A glutamate on a helix of the target, an LptE family protein from Sphingobacteriaceae, stood out at this site, ringed by polar side chains of the starting nanobody. All structures and outcomes described here were computed, not measured.

Target sequence: MKKIVYLIAFTLFAHSLSGCYSFTGTSIPLSVKTYSVQFFENRAPLVDPTLSQKFTESLKDRISRQSPLALTKGFGDVNFEGTITGYRVEPVAFSSTGETGSAEQNRLTITVQVKCTNTKDEKQSFEQSFSQFENFSKTQNLSGVFQIELNQLIIDKLTTDIYNRAFSNW

Starting nanobody: EVQLVESGGGLVQTGGSLRLSCTASGSISSFLTIGWYRQVPGTQYELVAGIIHGQPPGYEDSVKGRFTISRDNAKNTLYLQMNSLKPEDTGMYYCAGRRFGSDSRSWGQGTQVTVSS

Here is the predicted structure of the unmutated complex.
């Protein structure tokens, strides 16, 4: 009888401890301290000399803003590398349910290939393509400050997806 | 949800100056992009000047050298200094931006700028 009581008490105590370890959001293991982001070369057909720099810096910025990880040169505990593989503008033809025609739009899509190496947990490593888009009015020229803004909006979505794939999968 | 309120529009003669202000109800530093759009009657909205996180301010070609965008994070206020105004600068000016992680722009109600000959 005493052994059964001790087992029940230990089980209840263990359940309480389990509740204390539940974390919301990105719970990065304490063993992961550094990250690195290699330069993402643009291999898409479109020549935009700033896109590689903007994407690479935006990924660094996101990791620094959302995690305790320290940026390192070389190869950190978690390393990101890859390429920009697509930069495409396409018309969007659609109808909504029960409606004809919204304003004619174009879609800008940016695609990146990412290799993430997690040296502290190989199960969190991946090699994956990420794609994101923004629609814009067919009457707007994709140039100048508008193009720069649109690129950054898509990059923000891409870096969010990459961050979540790397750090939020628990 | 962040509210944006513009002020500082008005009537001015060609060559004059105006300073637009946009006050945010929340932290203006939470915007990934924030800027000034204008709509000339009978046209689409046009991004005139923008602040993009981690980048220098950007300008539409027709306003470069005449307009200056800036912000004051402590006051949660975005500014547009408009110098050497031309009749073609006439329009409704809107403060608008997209917060980090948001799928939609927040828009102000606009302030009218009218440049007379």
């Amino acid at each position: 009888m005493k052994k059964i009581v001790y087992l029940i008490a230990f089980t209840l105590f263990a359940h309480s401890l389990s509740g204390c370890y539940s974390f919301t959001g990105t719970s990065i293991p304490l063993s992961v301290k550094t990250y690195s982001v290699q330069f993402f070369e643009n291999r898409a057909p479109l020549v935009d000399p700033t896109l590689s720099q903007k994407f690479t810096e935006s990924l660094k910025d996101r990791i620094s803003r959302q995690s305790p990880l320290a940026l390192t040169k070389g190869f950190g505990d978690v390393n990101f590398e890859g390429t920009i593989t697509g930069y495409r503008v396409e018309p969007v033809a659609f109808s909504s349910t029960g409606e004809t025609g919204s304003a004619e739009q174009n879609r800008l899509t940016i695609t990146v290939q990412v290799k993430c190496t997690n040296t502290k947990d190989e199960k969190q490593s991946f090699e994956q393509s990420f794609s994101q888009f923004e629609n814009f009015s067919k009457t707007q020229n994709l140039s100048g400050v508008f193009q720069i803004e649109l690129n950054q909006l898509i990059i923000d979505k891409l870096t969010t997806d990459i961050y979540n794939r790397a750090f939020s999968n628990w | 949800e962040v509210q944006l309120v513009e002020s500082g529009g008005g009537l001015v003669q060609t060559g004059g100056s105006l300073r637009l202000s946009c006050t945010a109800s929340g932290s203006i530093s939470s915007f990934l992009t924030i800027g000034w759009y204008r709509q000339v009657p009978g046209t689409q909205y046009e991004l005139v000047a923008g602040i993009i996180h981690g980048q220098p301010p950007g300008y539409e070609d027709s306003v470069k050298g005449r307009f200056t965008i800036s912000r004051d994070n402590a006051k949660n206020t975005l500014y547009l200094q408009m110098n050497s105004l031309k009749p073609e600068d006439t329009g409704m000016y809107y403060c608008a931006g997209r917060r980090f992680g948001s799928d939609s722009r927040s828009w102000g109600q606009g302030t009218q700028v009218t440049v007379s000959s």

That glutamate was Glu149, with each chain numbered sequentially rather than by an antibody scheme. It accepted hydrogen bonds from the binder's Thr33 and Tyr37 and formed a salt bridge with its Arg105. Each step below modified the parent sequence, meaning the best design up to that point.

Step 1 changed leucine 32 to isoleucine, tyrosine 59 to glycine and aspartate 103 to asparagine, and ranked far worse. In CDR1, Leu32 had rested against the target's Gln152, Leu153 and Asp156, while Tyr59 and Asp103 only grazed the target. The variant could not be placed reliably, so its new contacts were unknown, and the parent was kept.

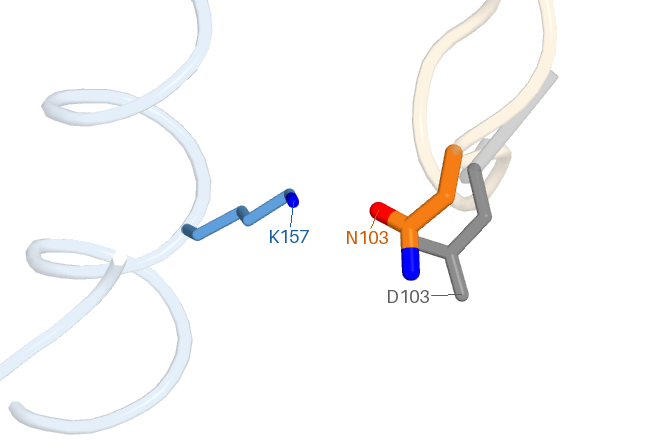
Aspartate 103 (gray, old) to asparagine (orange, new), overlaid on the parent pose near target Lys157 (blue). Dashes in these pictures mark polar contacts in a single prediction; the text counts only contacts that most of the models share.

In step 2, leucine 32 to aspartate and arginine 98 to glycine were predicted to destabilize the complex greatly. Arg98, in CDR3, had paired with the target's Glu134 and leaned on its Leu153. No dependable pose emerged, but glycine could supply neither side-chain contact, and Asp32 may have been repelled by target Asp156.

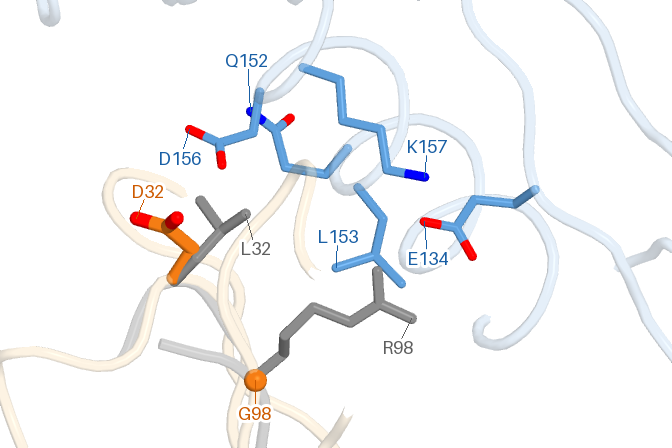
Arginine 98 to glycine and leucine 32 to aspartate, overlaid near target Glu134, Leu153 and Asp156.

Step 3 combined serine 30 to asparagine, leucine 32 to methionine and glutamine 55 to leucine, and predicted affinity was much lower. Ser30 had made no lasting contact, but Gln55 in CDR2 had hydrogen-bonded to target Gln152, which a leucine side chain cannot do. With the new pose uncertain, that loss remained only a possible cause.

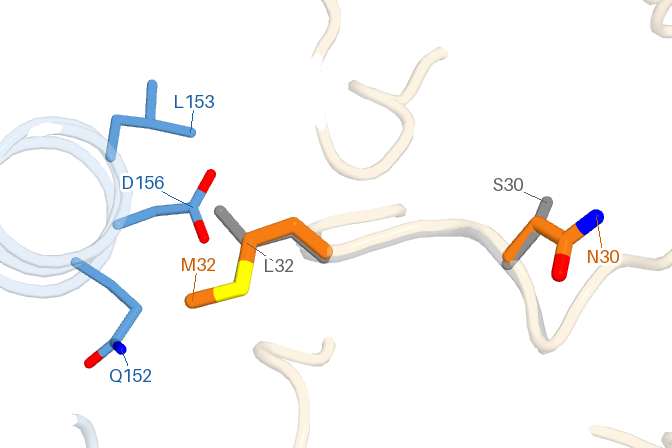
Leucine 32 to methionine and serine 30 to asparagine, overlaid with target Gln152, Leu153 and Asp156.

Glutamine 55 to threonine, tyrosine 59 to arginine and arginine 98 to asparagine made the step 4 variant far less likely to bind, by the model. Its placement was unresolved. The shorter side chains at binder positions 55 and 98 may have failed to reach the target's Gln152 and Glu134.

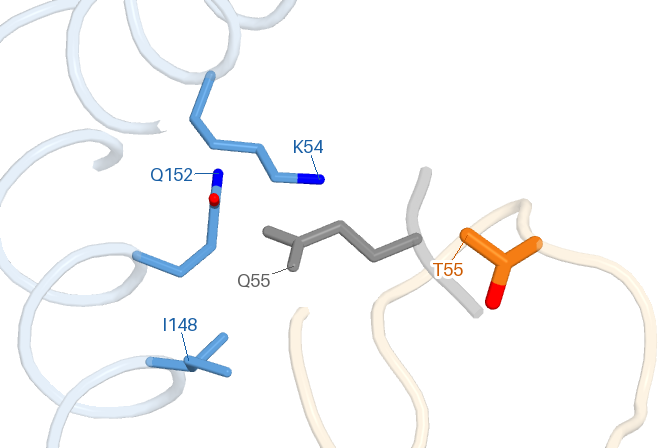
Glutamine 55 to threonine, overlaid near target Lys54, Ile148 and Gln152.

Step 5, with leucine 32 to methionine, isoleucine 52 to serine and glycine 58 to threonine, ranked much worse. Ile52 in CDR2 had covered the target's Ile148, Glu149 and Gln152. A small, polar serine would probably leave that patch exposed, though there was no trustworthy pose to confirm it.

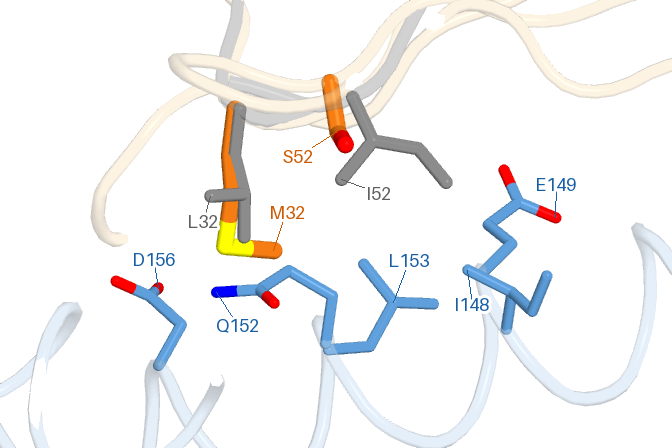
Isoleucine 52 to serine and leucine 32 to methionine, overlaid near target Ile148, Glu149 and Gln152.

With leucine 32 to alanine and arginine 105 to tyrosine in step 6, predicted affinity fell sharply, and the binder found no clear position. Neutral tyrosine could not reproduce the salt bridge from Arg105 to target Glu149, and alanine likely gave up much of the leucine's packing.

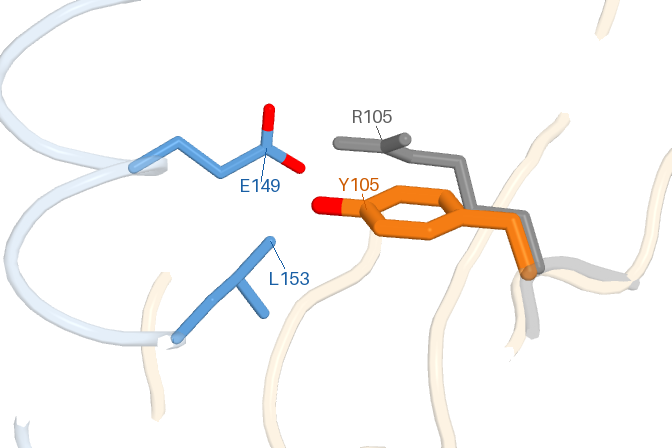
Arginine 105 to tyrosine, overlaid near target Glu149 and Leu153.

Step 7 took leucine 32 to tyrosine and arginine 98 to serine, a pair predicted to destabilize the complex severely. The new contacts could not be read. The ring may have crowded the target helix around Gln152, while serine lacked the charge that had engaged target Glu134.

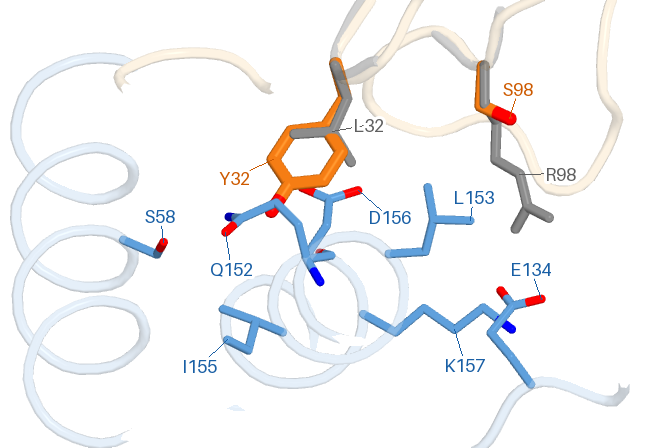
Arginine 98 to serine and leucine 32 to tyrosine, overlaid near target Glu134, Gln152 and Asp156.

Serine 30 to arginine, phenylalanine 100 to tyrosine and aspartate 103 to glycine ranked far worse in step 8, without a settled pose. Of the replaced residues, only Phe100 in CDR3 had made substantial contact, against target Arg65. Tyrosine retained an aromatic ring, so the contacts did not explain so large a drop.

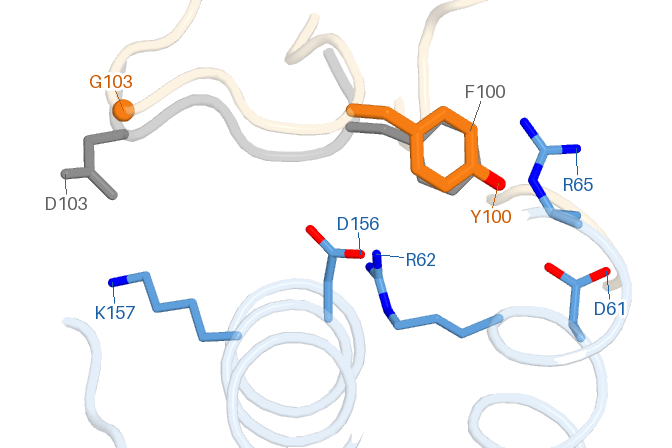
Phenylalanine 100 to tyrosine and aspartate 103 to glycine, overlaid near target Arg65 and Lys157.

Step 9 brought leucine 32 to isoleucine, phenylalanine 100 to valine and aspartate 103 to glycine, and the model found binding much less likely. The geometry was uncertain, but valine offered no flat face for target Arg65, and glycine may have loosened CDR3.

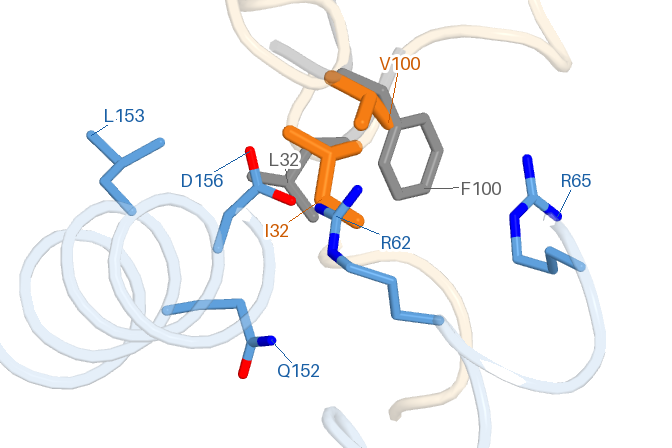
Leucine 32 to isoleucine and phenylalanine 100 to valine, overlaid near target Arg65, Gln152 and Leu153.

In step 10, isoleucine 52 to glutamate, glycine 58 to leucine and aspartate 103 to glutamate gave far lower predicted affinity and no reliable placement. Glu52 would have put a negative charge where a hydrophobic side chain had met the target's Ile148 and Glu149, a plausible source of repulsion.

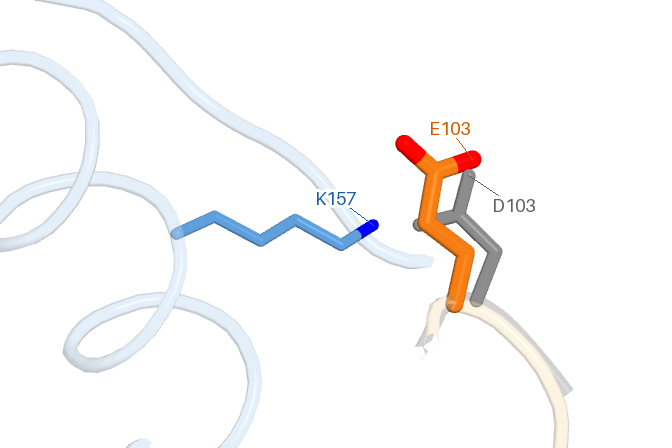
Aspartate 103 to glutamate, overlaid near target Lys157.

Step 11 changed leucine 32 to aspartate, threonine 33 to proline and glycine 58 to histidine, and ranked far below the parent, which was still the starting sequence. Proline removed the hydroxyl suited to target Glu149 and may have distorted CDR1, although the pose was too doubtful to tell.

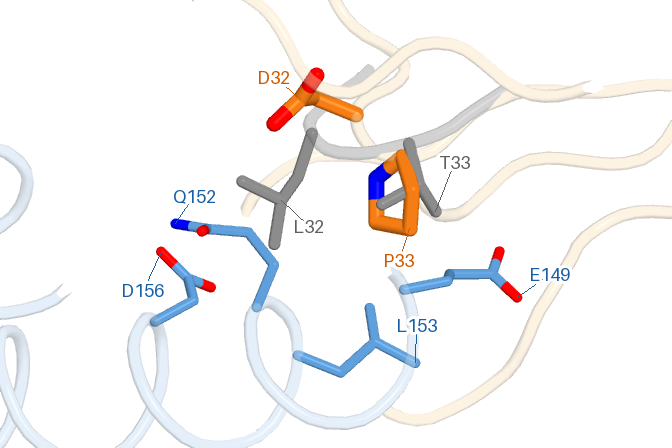
Leucine 32 to aspartate and threonine 33 to proline, overlaid near target Glu149 and Asp156.

In step 12, glutamine 55 to aspartate and phenylalanine 100 to tyrosine were predicted to stabilize the complex. Asp55 traded the hydrogen bond to target Gln152 for a salt bridge with target Lys54, and lay against both that lysine and Ile148. The binder's Tyr100 left target Arg65 and only brushed Asp156. Elsewhere, binder Thr33 gained contact with target Leu153, while binder Gly101 lost its backbone hydrogen bond to target Asp156. The new charge pair seemed the likelier benefit, but neither replacement was tested alone. Both entered the parent sequence.

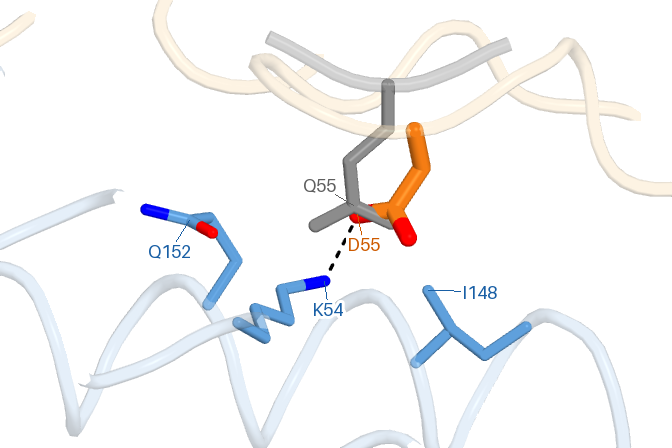
Glutamine 55 to aspartate, with target Lys54, Ile148 and Gln152.

Histidine 53 to valine and tyrosine 59 to aspartate, in step 13, ranked much worse than this new parent. In CDR2, His53 had by then only skimmed the target's Asp61, Arg65 and Gln152, as Tyr59 had its Val145. Such light contacts did not account for the loss of a dependable pose.

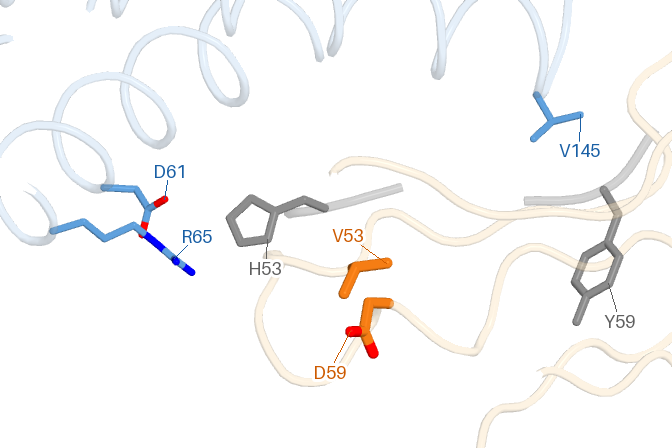
Histidine 53 to valine and tyrosine 59 to aspartate, overlaid near target Asp61, Arg65 and Val145.

Step 14 joined aspartate 55 to glycine with glycine 58 to aspartate and arginine 98 to lysine, and predicted affinity dropped steeply. The pose was unresolved, but glycine could not pair with target Lys54. Lysine kept a positive charge, yet may not have spanned the target's Glu99 and Glu134 as arginine's broader tip had.

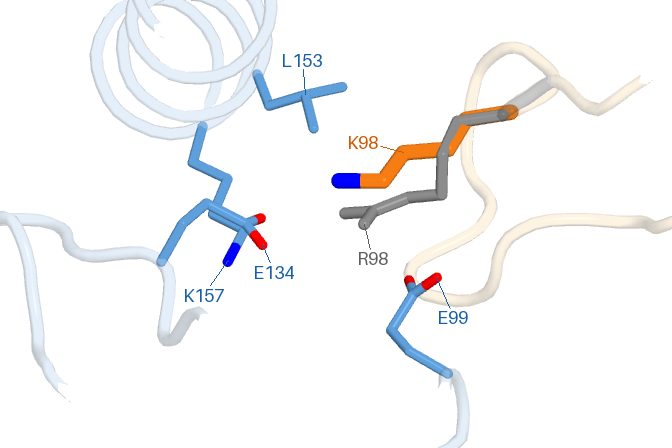
Arginine 98 to lysine, overlaid near target Glu99, Glu134, Leu153 and Lys157.

After arginine 98 to histidine and tyrosine 100 to aspartate in step 15, binding was far less likely by the model, and the placement was doubtful. Histidine, shorter and mostly neutral, probably could not maintain the arginine's salt bridges, and Asp100 risked repulsion from target Asp156.

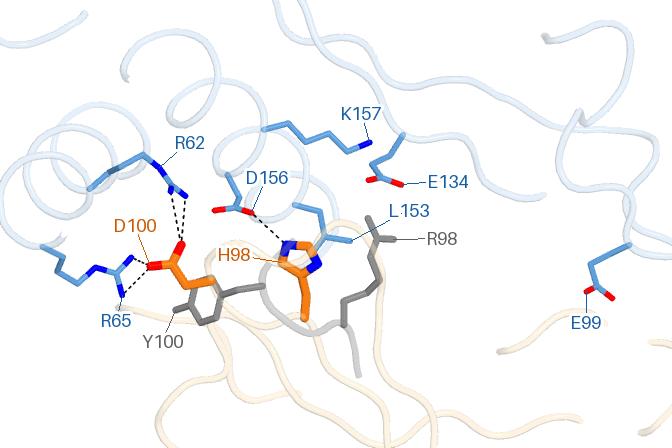
Arginine 98 to histidine and tyrosine 100 to aspartate, with target Arg65, Glu99, Glu134 and Asp156.

Step 16 changed leucine 32 to isoleucine, threonine 33 to arginine and tyrosine 100 to tryptophan, and was predicted to destabilize the complex greatly. Arginine might seem a natural partner for target Glu149, but Thr33 had sat close against that residue and Leu153. Crowding was plausible, though no firm pose showed it.

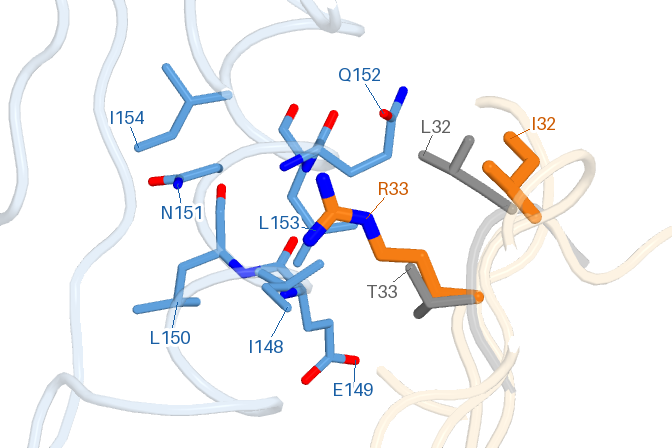
Threonine 33 to arginine and leucine 32 to isoleucine, overlaid near target Glu149, Gln152 and Leu153.

In step 17, leucine 32 to valine, threonine 33 to serine and histidine 53 to phenylalanine gave higher predicted affinity. Where histidine had made only glancing contact, Phe53 lay across the target's Glu57, Ser58, Asp61 and Gln152 and made a backbone hydrogen bond with its Lys54. The smaller Val32 retained packing only on target Gln152, and Ser33 kept the hydrogen bond to target Glu149.

The binder's Arg98 moved from target Glu134 to salt bridges with Glu149 and Asp156, perhaps using room freed in CDR1. In the framework, Tyr37 lost its hydrogen bond to target Glu149, and Gln44 its packing on target Thr139. The three replacements were kept together, and none could be credited alone.

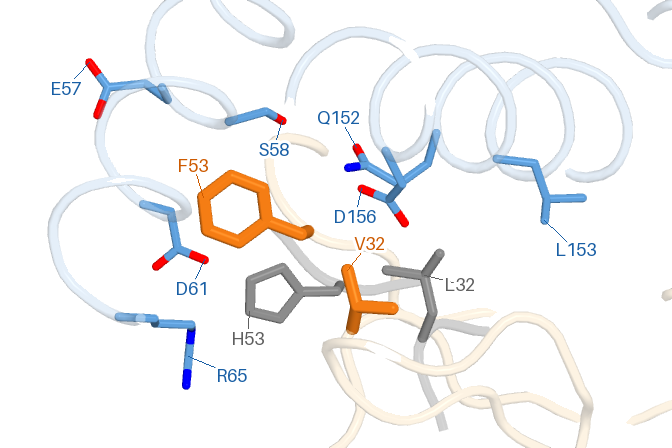
Histidine 53 to phenylalanine and leucine 32 to valine, with target Glu57, Ser58, Asp61 and Gln152.

This design, carrying Val32, Ser33, Phe53, Asp55 and Tyr100, was the best overall and ranked far better than the start. In its confidently predicted interface, Tyr100 rested on target Arg65, Gln44 hydrogen-bonded to target Thr139, and Tyr59 paired backbone to backbone with target Val145.

Final nanobody: EVQLVESGGGLVQTGGSLRLSCTASGSISSFVSIGWYRQVPGTQYELVAGIIFGDPPGYEDSVKGRFTISRDNAKNTLYLQMNSLKPEDTGMYYCAGRRYGSDSRSWGQGTQVTVSS

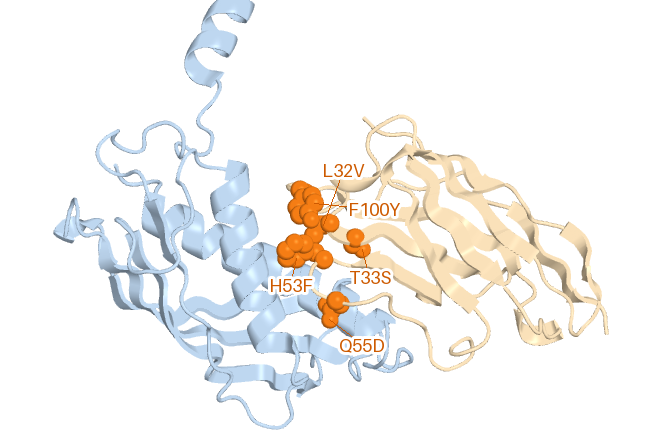
The final complex, with the target pale blue, the binder pale orange and side chains that differ from the start as orange spheres.

The predictions favored a binder that matched the charges on the target's helices: arginines at 98 and 105 and a small hydroxyl side chain at 33 for target Glu149, and an aspartate at 55 for target Lys54. Around these, they favored aliphatic packing from binder positions 32, 47 and 52, with aromatic rings at 53 and 100 against the target helix running from Glu57 to Arg65. They disfavored designs that replaced either arginine, put acids at 32, 52 or 100, made 52 small and polar, or placed proline or arginine at 33. Because every replacement came with others, each of these preferences remained an inference.